Nanobody design against bacterial ribosome-binding factor A

Target, ribosome-binding factor A: MYTRSDRIRKALIKEISDIIQRHVKDPRISGIVSVTDVEVSADYKYAKTYVSVFGTEEQKEQTLEALQDSTPYIRSEIGKRVRLRYTPEIEFIRDDSLERGSRITELIDKISRGEL

Starting nanobody, numbered sequentially along the chain: QVQLQESGGGLVQPGGSLRLSCIASGRTSDILSMGWFRQVPGKERTFVSGIDFIGDNTYYVNSVKGRFTISRDRAKNTVYLQMNSLKPEDTAVYYCAATAEGSPGHYWGQGTQVTVSS

Here is the predicted structure of the unmutated complex.
């Protein structure tokens, strides 16, 4: 059985993926965007959304820019689809960025709790 | 983890057709999307077409739109790229790619050569 936090994380992955793929119409998004993970803060006010983008480095940057420009719309759509007391602020992060690389400390923590 | 194997490449005349296949194995239940890239020697791999596994939405670069069709067979964990009206400009090594939940980056196949020439 998954925790409430795990269920919210999975719901956000699913809904954000659908919103990006079906409802964000920005032409800078020219390839496949996959939401590979969502990290929700303990108070549920913030969500870091990790994305993988198929493309060149330029296409990846253009796609990330388009996603960031679309966060008010995406947050509004999340509020309609996921029944939370507060819809979290959304930040999109490339899953191969330096910030993602700093997750090595977090991987050490996962090792301490066992493999997932 | 996910392993990808491409097949279906070959030599074809301009205007001809080929169908590429990509079979996924391993932790296939984690796959979020699959697609095709192509690479000409000396250049980076470029996106060709992809399919997301959540909504089965398909994507194409403009240069192949209307000529290439991506599809999948869920039961066989296979993605296909039907390539019609092939042009010499389509000559490249075609790579299958996948993304998966909980895994950073992309999984790649070994590539299959497509050559369009008289």
């Amino acid at each position: 059985m998954y925790t409430r936090s795990d269920r919210i994380r999975k719901a956000l992955i699913k809904e954000i993926s659908d919103i990006i793929q079906r409802h964000v119409k920005d032409p800078r998004i020219s390839g496949i965007v996959s939401v590979t993970d969502v990290e929700v803060s303990a108070d549920y006010k913030y969500a870091k959304t990790y994305v993988s983008v198929f493309g060149t480095e330029e296409q990846k940057e253009q796609t990330l820019e388009a996603l960031q420009d679309s966060t008010p719309y995406i947050r509004s759509e999340i509020g309609k689809r996921v029944r939370l007391r507060y819809t979290p602020e959304i930040e999109f992060i490339r899953d191969d960025s330096l910030e993602r690389g700093s997750r090595i400390t977090e991987l050490i923590d996962k090792i301490s709790r066992g493999e997932l | 983890q996910v392993q990808l194997q491409e097949s279906g490449g070959g030599l074809v005349q301009p205007g001809g057709s080929l169908r590429l296949s990509c079979i996924a194995s391993g932790r296939t239940s984690d796959i979020l999307s699959m697609g095709w890239f192509r690479q000409v020697p000396g250049k980076e791999r470029t996106f060709v077409s992809g399919i997301d596994f959540i909504g089965d939405n398909t994507y194409y670069v403009n240069s192949v739109k209307g000529r290439f069709t991506i599809s999948r067979d869920r039961a066989k964990n296979t993605v296909y790229l039907q390539m019609n009206s092939l042009k010499p400009e389509d000559t490249a090594v075609y790579y299958c790619a996948a993304t998966a939940e909980g895994s950073p980056g992309h999984y790649w196949g070994q590539g299959t050569q497509v050559t369009v020439s008289s």

All structures and effects on binding described here are computed predictions, not measurements.

Mutant 1. T99W and H106L alter CDR3 of the starting template, where binder Thr99 hydrogen-bonds to target Ser34, His106 hydrogen-bonds to target Ser52, and both lie against target Phe54. The pair is predicted to be deleterious. No reliable pose emerges, possibly because both polar side chains give way to largely hydrophobic ones.

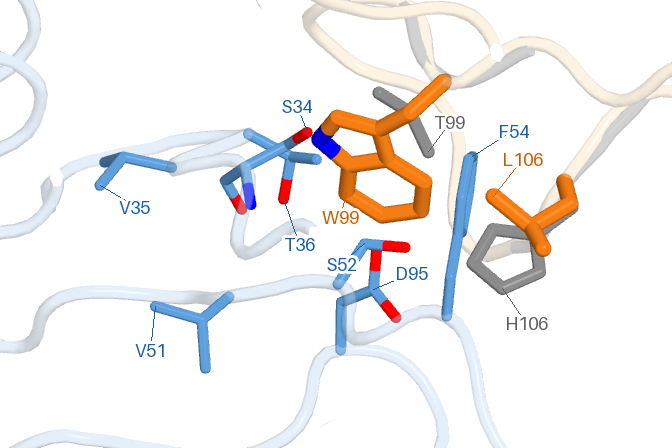
T99W and H106L near target Ser34, Ser52 and Phe54, with old side chains in gray, new ones in orange and target residues in blue. Each close-up shows one of several predicted models, with close polar atoms joined by dashes; the text counts only contacts that most of the models share.

Mutant 2. S33V replaces a CDR1 serine that hydrogen-bonds to target Ser34, and G50I a CDR2 glycine that grazes target Ile32. The predicted effect is deleterious, and the complex cannot be modelled with confidence. Valine lacks the hydroxyl for that bond, and isoleucine may not fit in glycine's space.

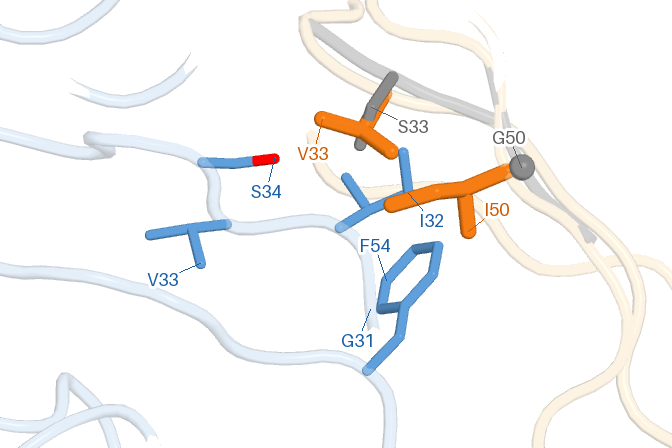
S33V and G50I with target Ile32, Ser34 and Phe54.

Mutant 3. In CDR1, L32F enlarges a leucine resting on target Ser34 and Thr36, while in CDR2, G55D adds charge at a glycine that just reaches target Gln21. Together they are predicted to be deleterious. The pose is too uncertain to show why.

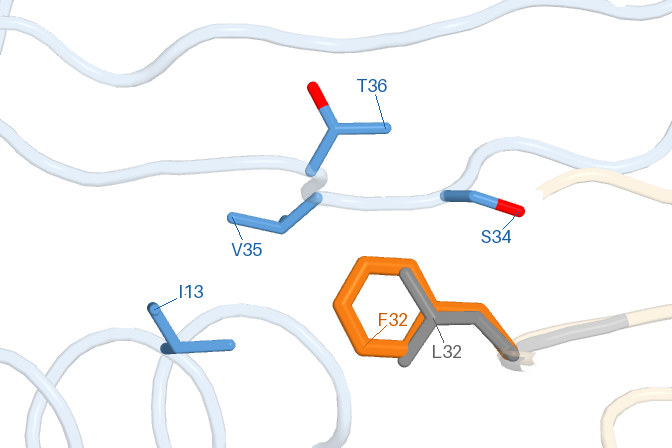
L32F with target Ser34, Val35 and Thr36.

Mutant 4. I51W in CDR2 and A100Y in CDR3 put aromatic rings at positions in marginal contact with target Ile32 and Thr36, respectively. This mutant is predicted to be deleterious and has no dependable pose. Position 51 usually faces the nanobody core, so tryptophan may disturb the fold.

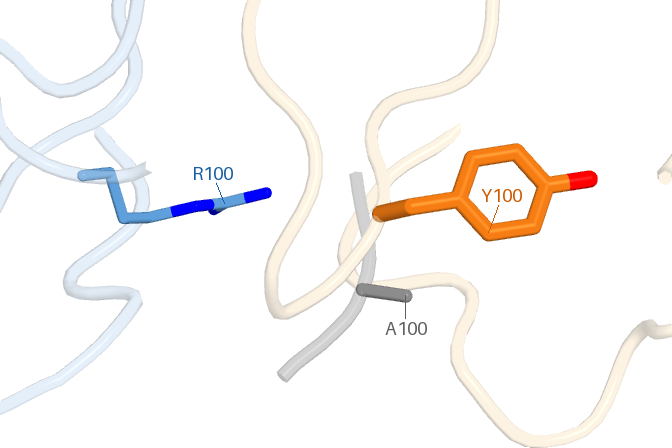
A100Y with target Arg100.

Mutant 5. P104N and H106S both fall in CDR3. Binder Pro104 only brushes target Asp95 and Arg100, whereas His106 engages target Ser52 and Phe54. The prediction is deleterious, with no clear placement of the binder. Losing proline's rigidity or histidine's ring could be responsible, and the template remains the starting design.

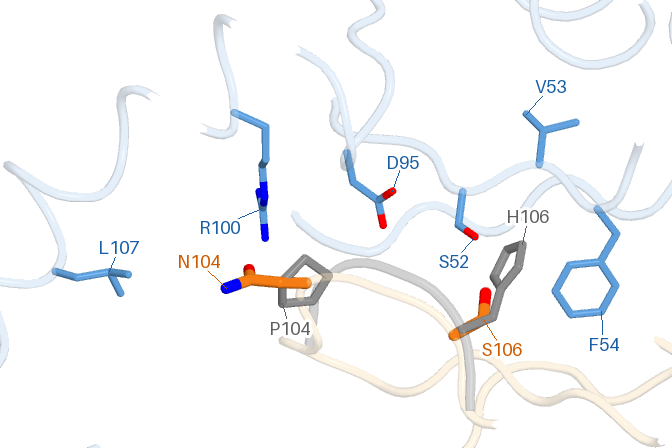
P104N and H106S with target Ser52, Phe54, Asp95 and Arg100.

Mutant 6. D52Y and Y59T change CDR2, where binder Asp52 scarcely reaches target Gln21 and Ile32, and Tyr59 leans on that same Ile32. The pair is predicted to be beneficial and becomes the template. Tyr52 now packs against both target residues, while Thr59 keeps the Ile32 contact and hydrogen-bonds to the backbone of target Ser30. Fuller cover of the hydrophobic isoleucine and the added bond may both contribute.

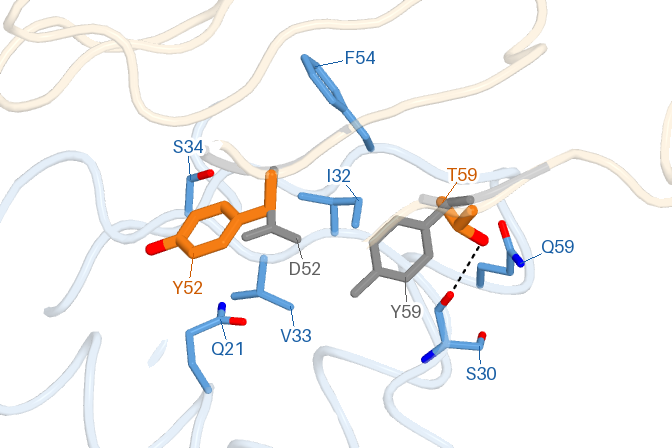
D52Y and Y59T with target Gln21, Ser30 and Ile32.

Mutant 7. L32D makes the CDR1 leucine on target Ser34 acidic, and N57K lengthens a CDR2 asparagine that grazes target Ile32. The combination is predicted to be strongly beneficial and is carried forward. Binder Asp32 hydrogen-bonds to target Ser34, while Lys57 lies along target Ile32 and bonds to the backbone of target Ile29, a plausible fit for its long, amine-tipped chain. The pose also shifts: binder Thr59 and the Tyr60 backbone gain hydrogen bonds to target Gln59, and binder Glu101 gains one to target Ser17. Binder Thr99 loses its bond to target Ser34 and its packing on Ser52, and binder Gly105 releases target Asp95. With so much rearranged, neither mutation can be credited alone.

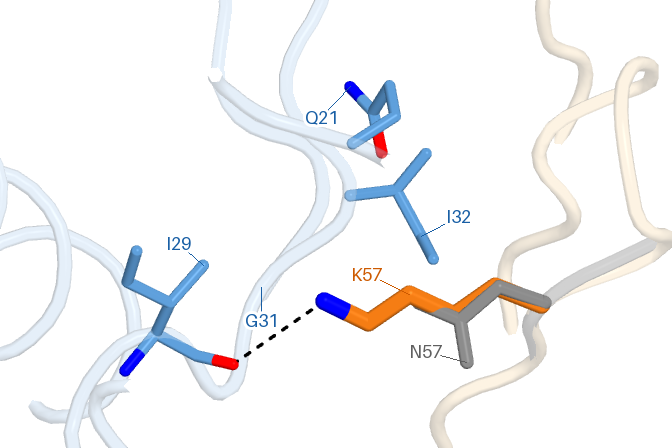
N57K with target Gln21, Ile29 and Ile32.

Mutant 8. I51W, at the CDR2 position skimming target Ile32, is paired with T99R, at the CDR3 threonine lying on target Ser34 and Phe54. A strongly deleterious effect is predicted, without a reliable pose. As with tryptophan at position 99, arginine may be too large, though I51W could equally be the cause.

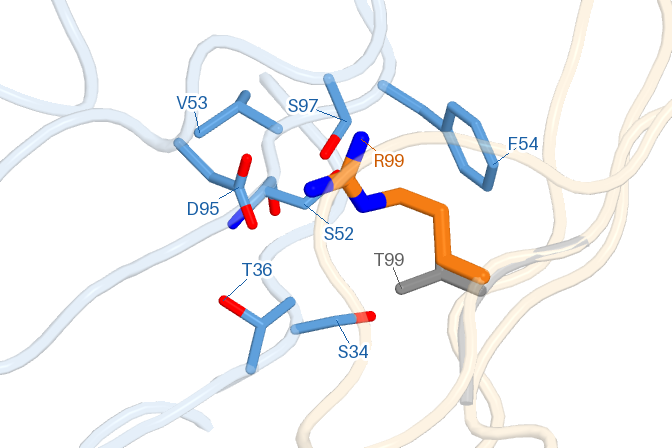
T99R with target Ser34, Ser52 and Phe54.

Mutant 9. Y52W enlarges the CDR2 ring on target Gln21 and Ile32, and A97T adds a branch to the CDR3 alanine against target Phe54. This is predicted to be strongly deleterious. Binder Trp52 reaches further, to target Ile20, Ile29 and Val33, but Thr97 has no stable contact and the pose moves. Binder Ser33 and Glu101 lose their hydrogen bonds to target Ser34 and Ser17, and Lys57 leaves target Ile32. The wider contact at one position seems not to make up for these losses.

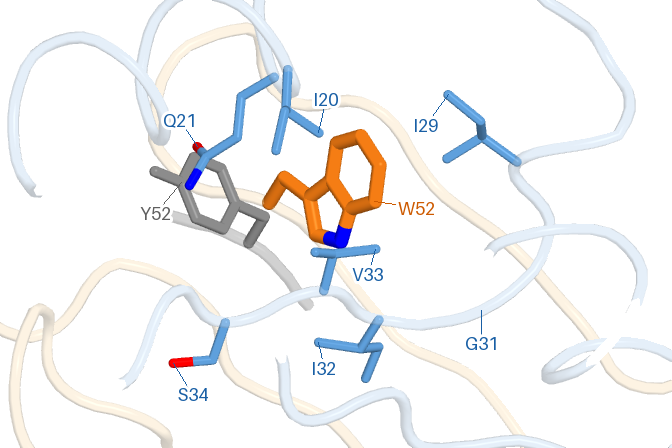
Y52W with target Ile20, Gln21, Ile29, Ile32 and Val33.

Mutant 10. A97D and H106T replace CDR3 residues that both touch target Phe54, with His106 also contacting target Leu98 and hydrogen-bonding to Ser52. The mutations are predicted to be strongly deleterious, leaving the pose uncertain. A carboxylate probably suits the phenyl ring poorly, and threonine lacks histidine's reach.

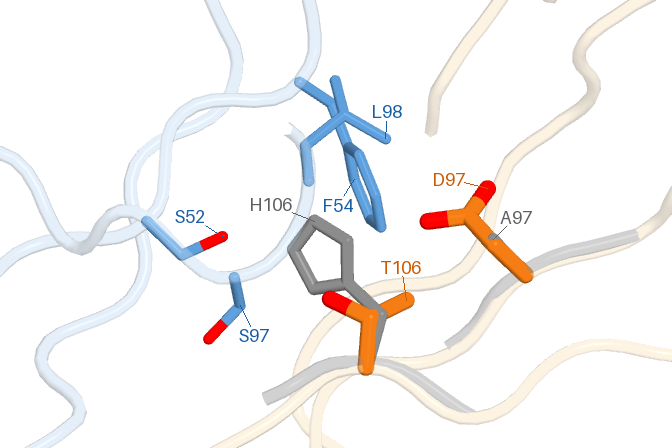
A97D and H106T with target Ser52, Phe54 and Leu98.

Mutant 11. S103L and P104L put adjacent leucines in CDR3. Binder Ser103 forms a main-chain hydrogen bond with the backbone of target Thr36, and Pro104 lightly touches target Thr36, Asp95 and Ser97. The predicted result is strongly deleterious, with no convincing pose. Leucines may suit this polar patch poorly or reshape the loop.

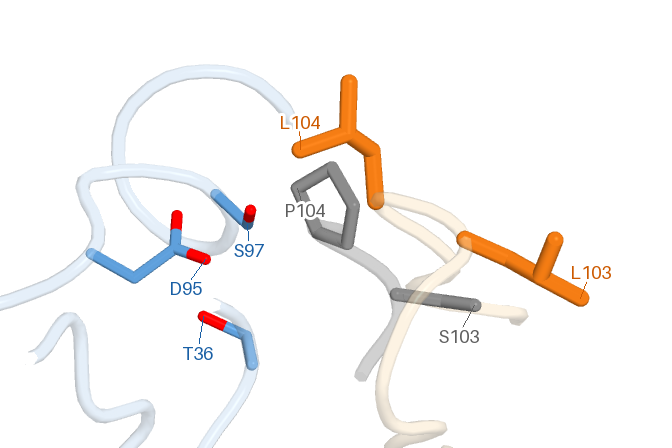
S103L and P104L with target Thr36, Asp95 and Ser97.

Mutant 12. A97S adds a hydroxyl beside target Phe54, and G102V replaces a CDR3 glycine whose backbone hydrogen-bonds to target Arg9 and the main chain of target Val35. The pair is predicted to be strongly deleterious and yields no reliable complex. Valine may prevent the close backbone approach that glycine allows, and serine may weaken the hydrophobic contact.

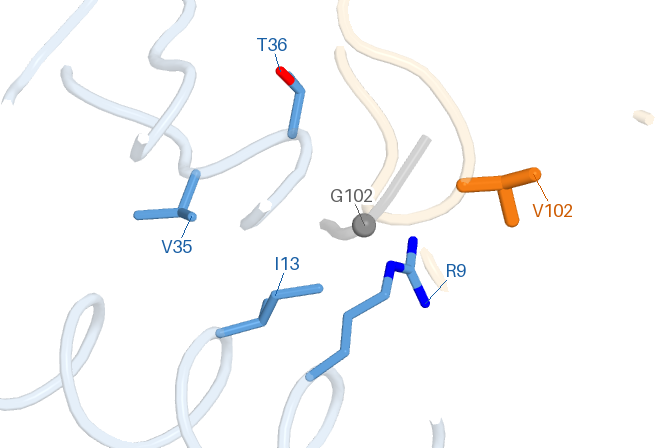
G102V with target Arg9, Val35 and Thr36.

Mutant 13. D32N neutralizes the CDR1 aspartate bonded to target Ser34, and G50F puts a ring on the CDR2 glycine near target Ile32. The prediction is strongly deleterious, and the pose is unresolved. Asparagine can still form hydrogen bonds, so crowding at position 50 is the likelier explanation, consistent with mutant 2.

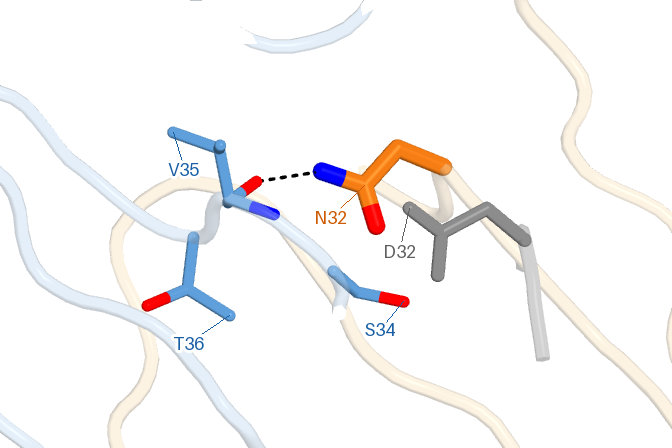
D32N with target Ser34, Val35 and Thr36.

Mutant 14. T59I replaces the CDR2 threonine that touches target Ile32 and hydrogen-bonds to target Gln59 and the Ser30 backbone. E101D shortens the CDR3 glutamate that lies on target Ile13 and bonds to Ser17. Jointly they are predicted to be strongly deleterious, with no dependable pose. Isoleucine cannot make threonine's side-chain bonds, and aspartate may fall short of the target helix.

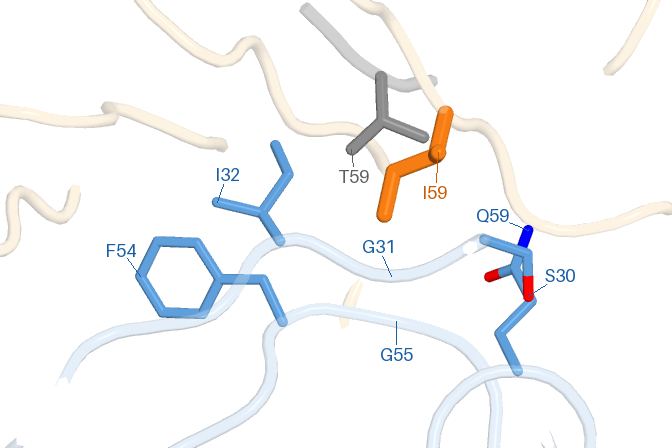
T59I with target Ser30, Ile32 and Gln59.

Mutant 15. I54S trims a CDR2 residue that grazes target Arg22, and T59Y restores the original tyrosine in place of the threonine next to target Ser30, Ile32 and Gln59. This mutant is predicted to be strongly deleterious and cannot be placed confidently. Taken with mutants 6 and 14, it suggests that position 59 favors a small hydroxyl-bearing side chain.

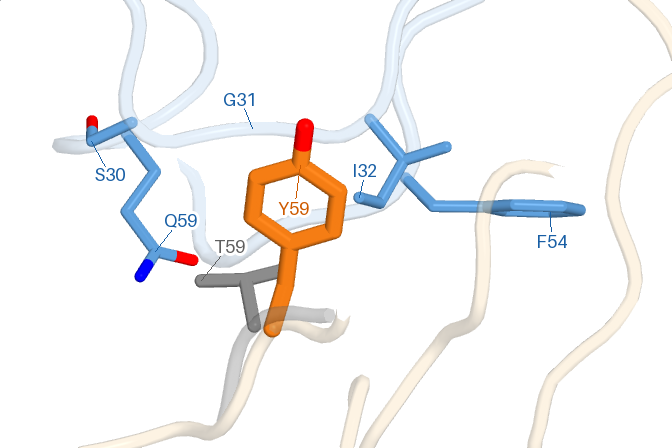
T59Y with target Ser30, Ile32 and Gln59.

Mutant 16. D32L returns leucine to the CDR1 position bonded to target Ser34, and P104H replaces the CDR3 proline that brushes target Thr36, Asp95 and Ser97. The pair is predicted to be beneficial, making it the new template. Binder Leu32 rests on target Ser34 and Thr36, and His104 meets target Tyr50, perhaps a favorable pairing of rings. Binder Tyr52 gains contact with target Ser34, and the Gly102 backbone switches from target Val35 to Thr36. Binder Lys57 and Glu101 lose their bonds to target Ile29 and Ser17. The aspartate from mutant 7 thus appears dispensable, at least alongside His104.

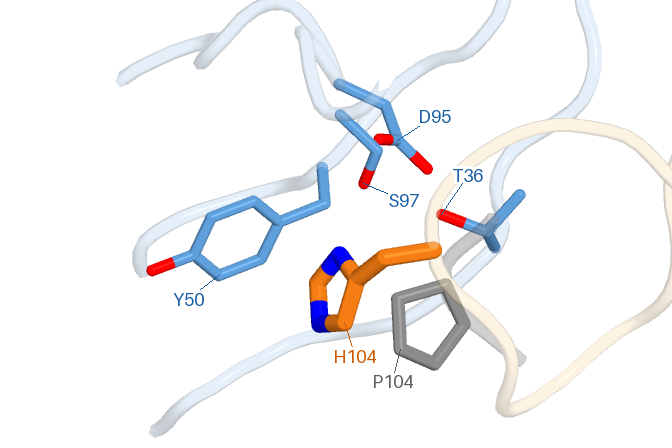
P104H with target Thr36, Tyr50, Asp95 and Ser97.

Mutant 17. S33Q lengthens the CDR1 serine that bonds to target Ser34 and touches Phe54, while T58R replaces a CDR2 threonine in faint contact with target Ile32. The predicted effect is strongly deleterious. Binder Gln33 keeps the old contacts, adds target Ile32 and hydrogen-bonds to target Ser52, but Arg58 finds no stable partner. Binder Phe47, Lys57 and Thr59 lose their holds on target Thr56, Ile32 and Gln59, respectively, which may outweigh the local gain.

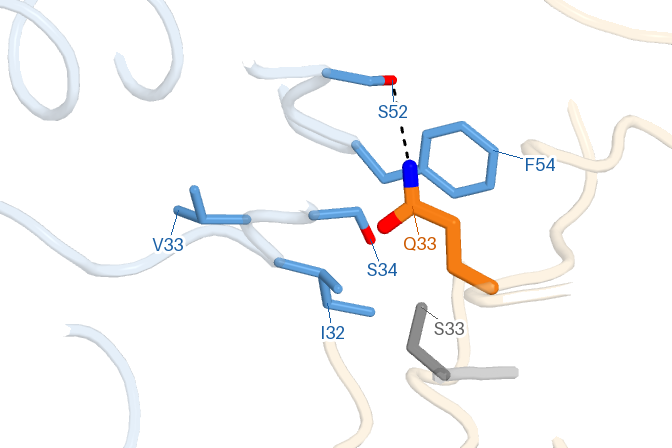
S33Q with target Ile32, Ser34, Ser52 and Phe54.

Mutant 18. Y52N removes the CDR2 ring from target Gln21, Ile32 and Ser34, and H106R replaces the CDR3 histidine on target Phe54. The pair is predicted to be deleterious. Binder Asn52 still touches target Gln21 and Ile32 and bonds to the backbone of target Val33, while binder Ile54 and Lys57 gain contacts with target Gln21. Arg106 stays on target Phe54, bonds to the target's Val53 backbone and forms a salt bridge with its Glu99, but also approaches its Lys60. Repulsion from that lysine and the loss of tyrosine's bulk may outweigh the new bonds.

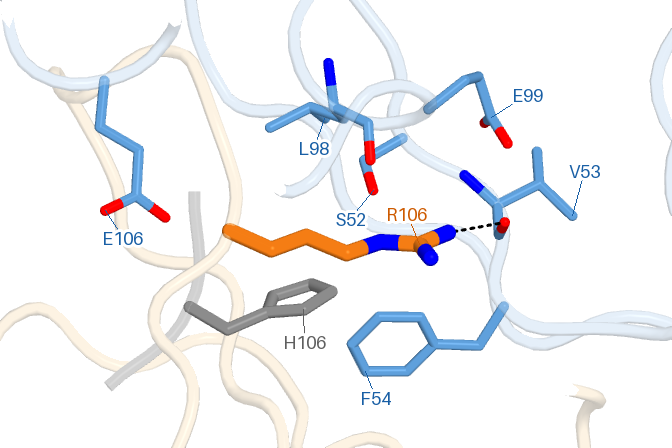
H106R with target Val53, Phe54 and Glu99.

The best design is mutant 16, which differs from the start by D52Y, N57K, Y59T and P104H. It has a confidently modelled interface and is predicted to be far better than the starting nanobody.

Final sequence: QVQLQESGGGLVQPGGSLRLSCIASGRTSDILSMGWFRQVPGKERTFVSGIYFIGDKTTYVNSVKGRFTISRDRAKNTVYLQMNSLKPEDTAVYYCAATAEGSHGHYWGQGTQVTVSS

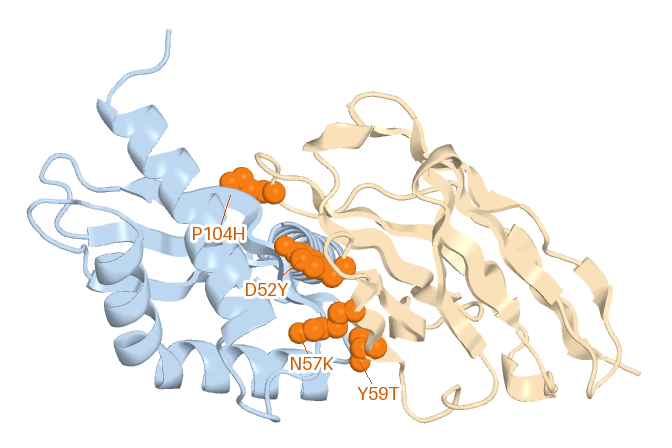
The whole final complex, with the target in pale blue, the binder in pale orange and the side chains that differ from the start as orange spheres.

The predictions favor a binder that covers the hydrophobic strand residues Ile32 and Phe54 of this target and hydrogen-bonds around them. Target Phe54 is enclosed by binder Ser33, framework Phe37 and Phe47, and CDR3 Ala97, Thr99 and His106, a mix of rings and small side chains. Target Ile32 is best served by CDR2 with tyrosine at 52, a long lysine at 57 and threonine at 59, which also bonds to target Ser30 and Gln59. Binder Ser33 and Thr99 supply hydroxyls for target Ser34 and Ser52, while the backbones of Gly102 and Gly105 bond to target Thr36 and Asp95. At the edges, binder His104 offers a ring to target Tyr50 and Glu101 reaches target Ile13. Position 32 accepts leucine or aspartate, depending on context.

The predictions disfavor added bulk at binder positions 33, 50, 51, 99 and 102, polar replacements for Ala97, and the loss of Thr59 or His106. Extra local contacts do not appear to pay when they come with lost contacts elsewhere or a nearby like charge. Since every mutant pairs two mutations, these preferences for single positions remain inferences.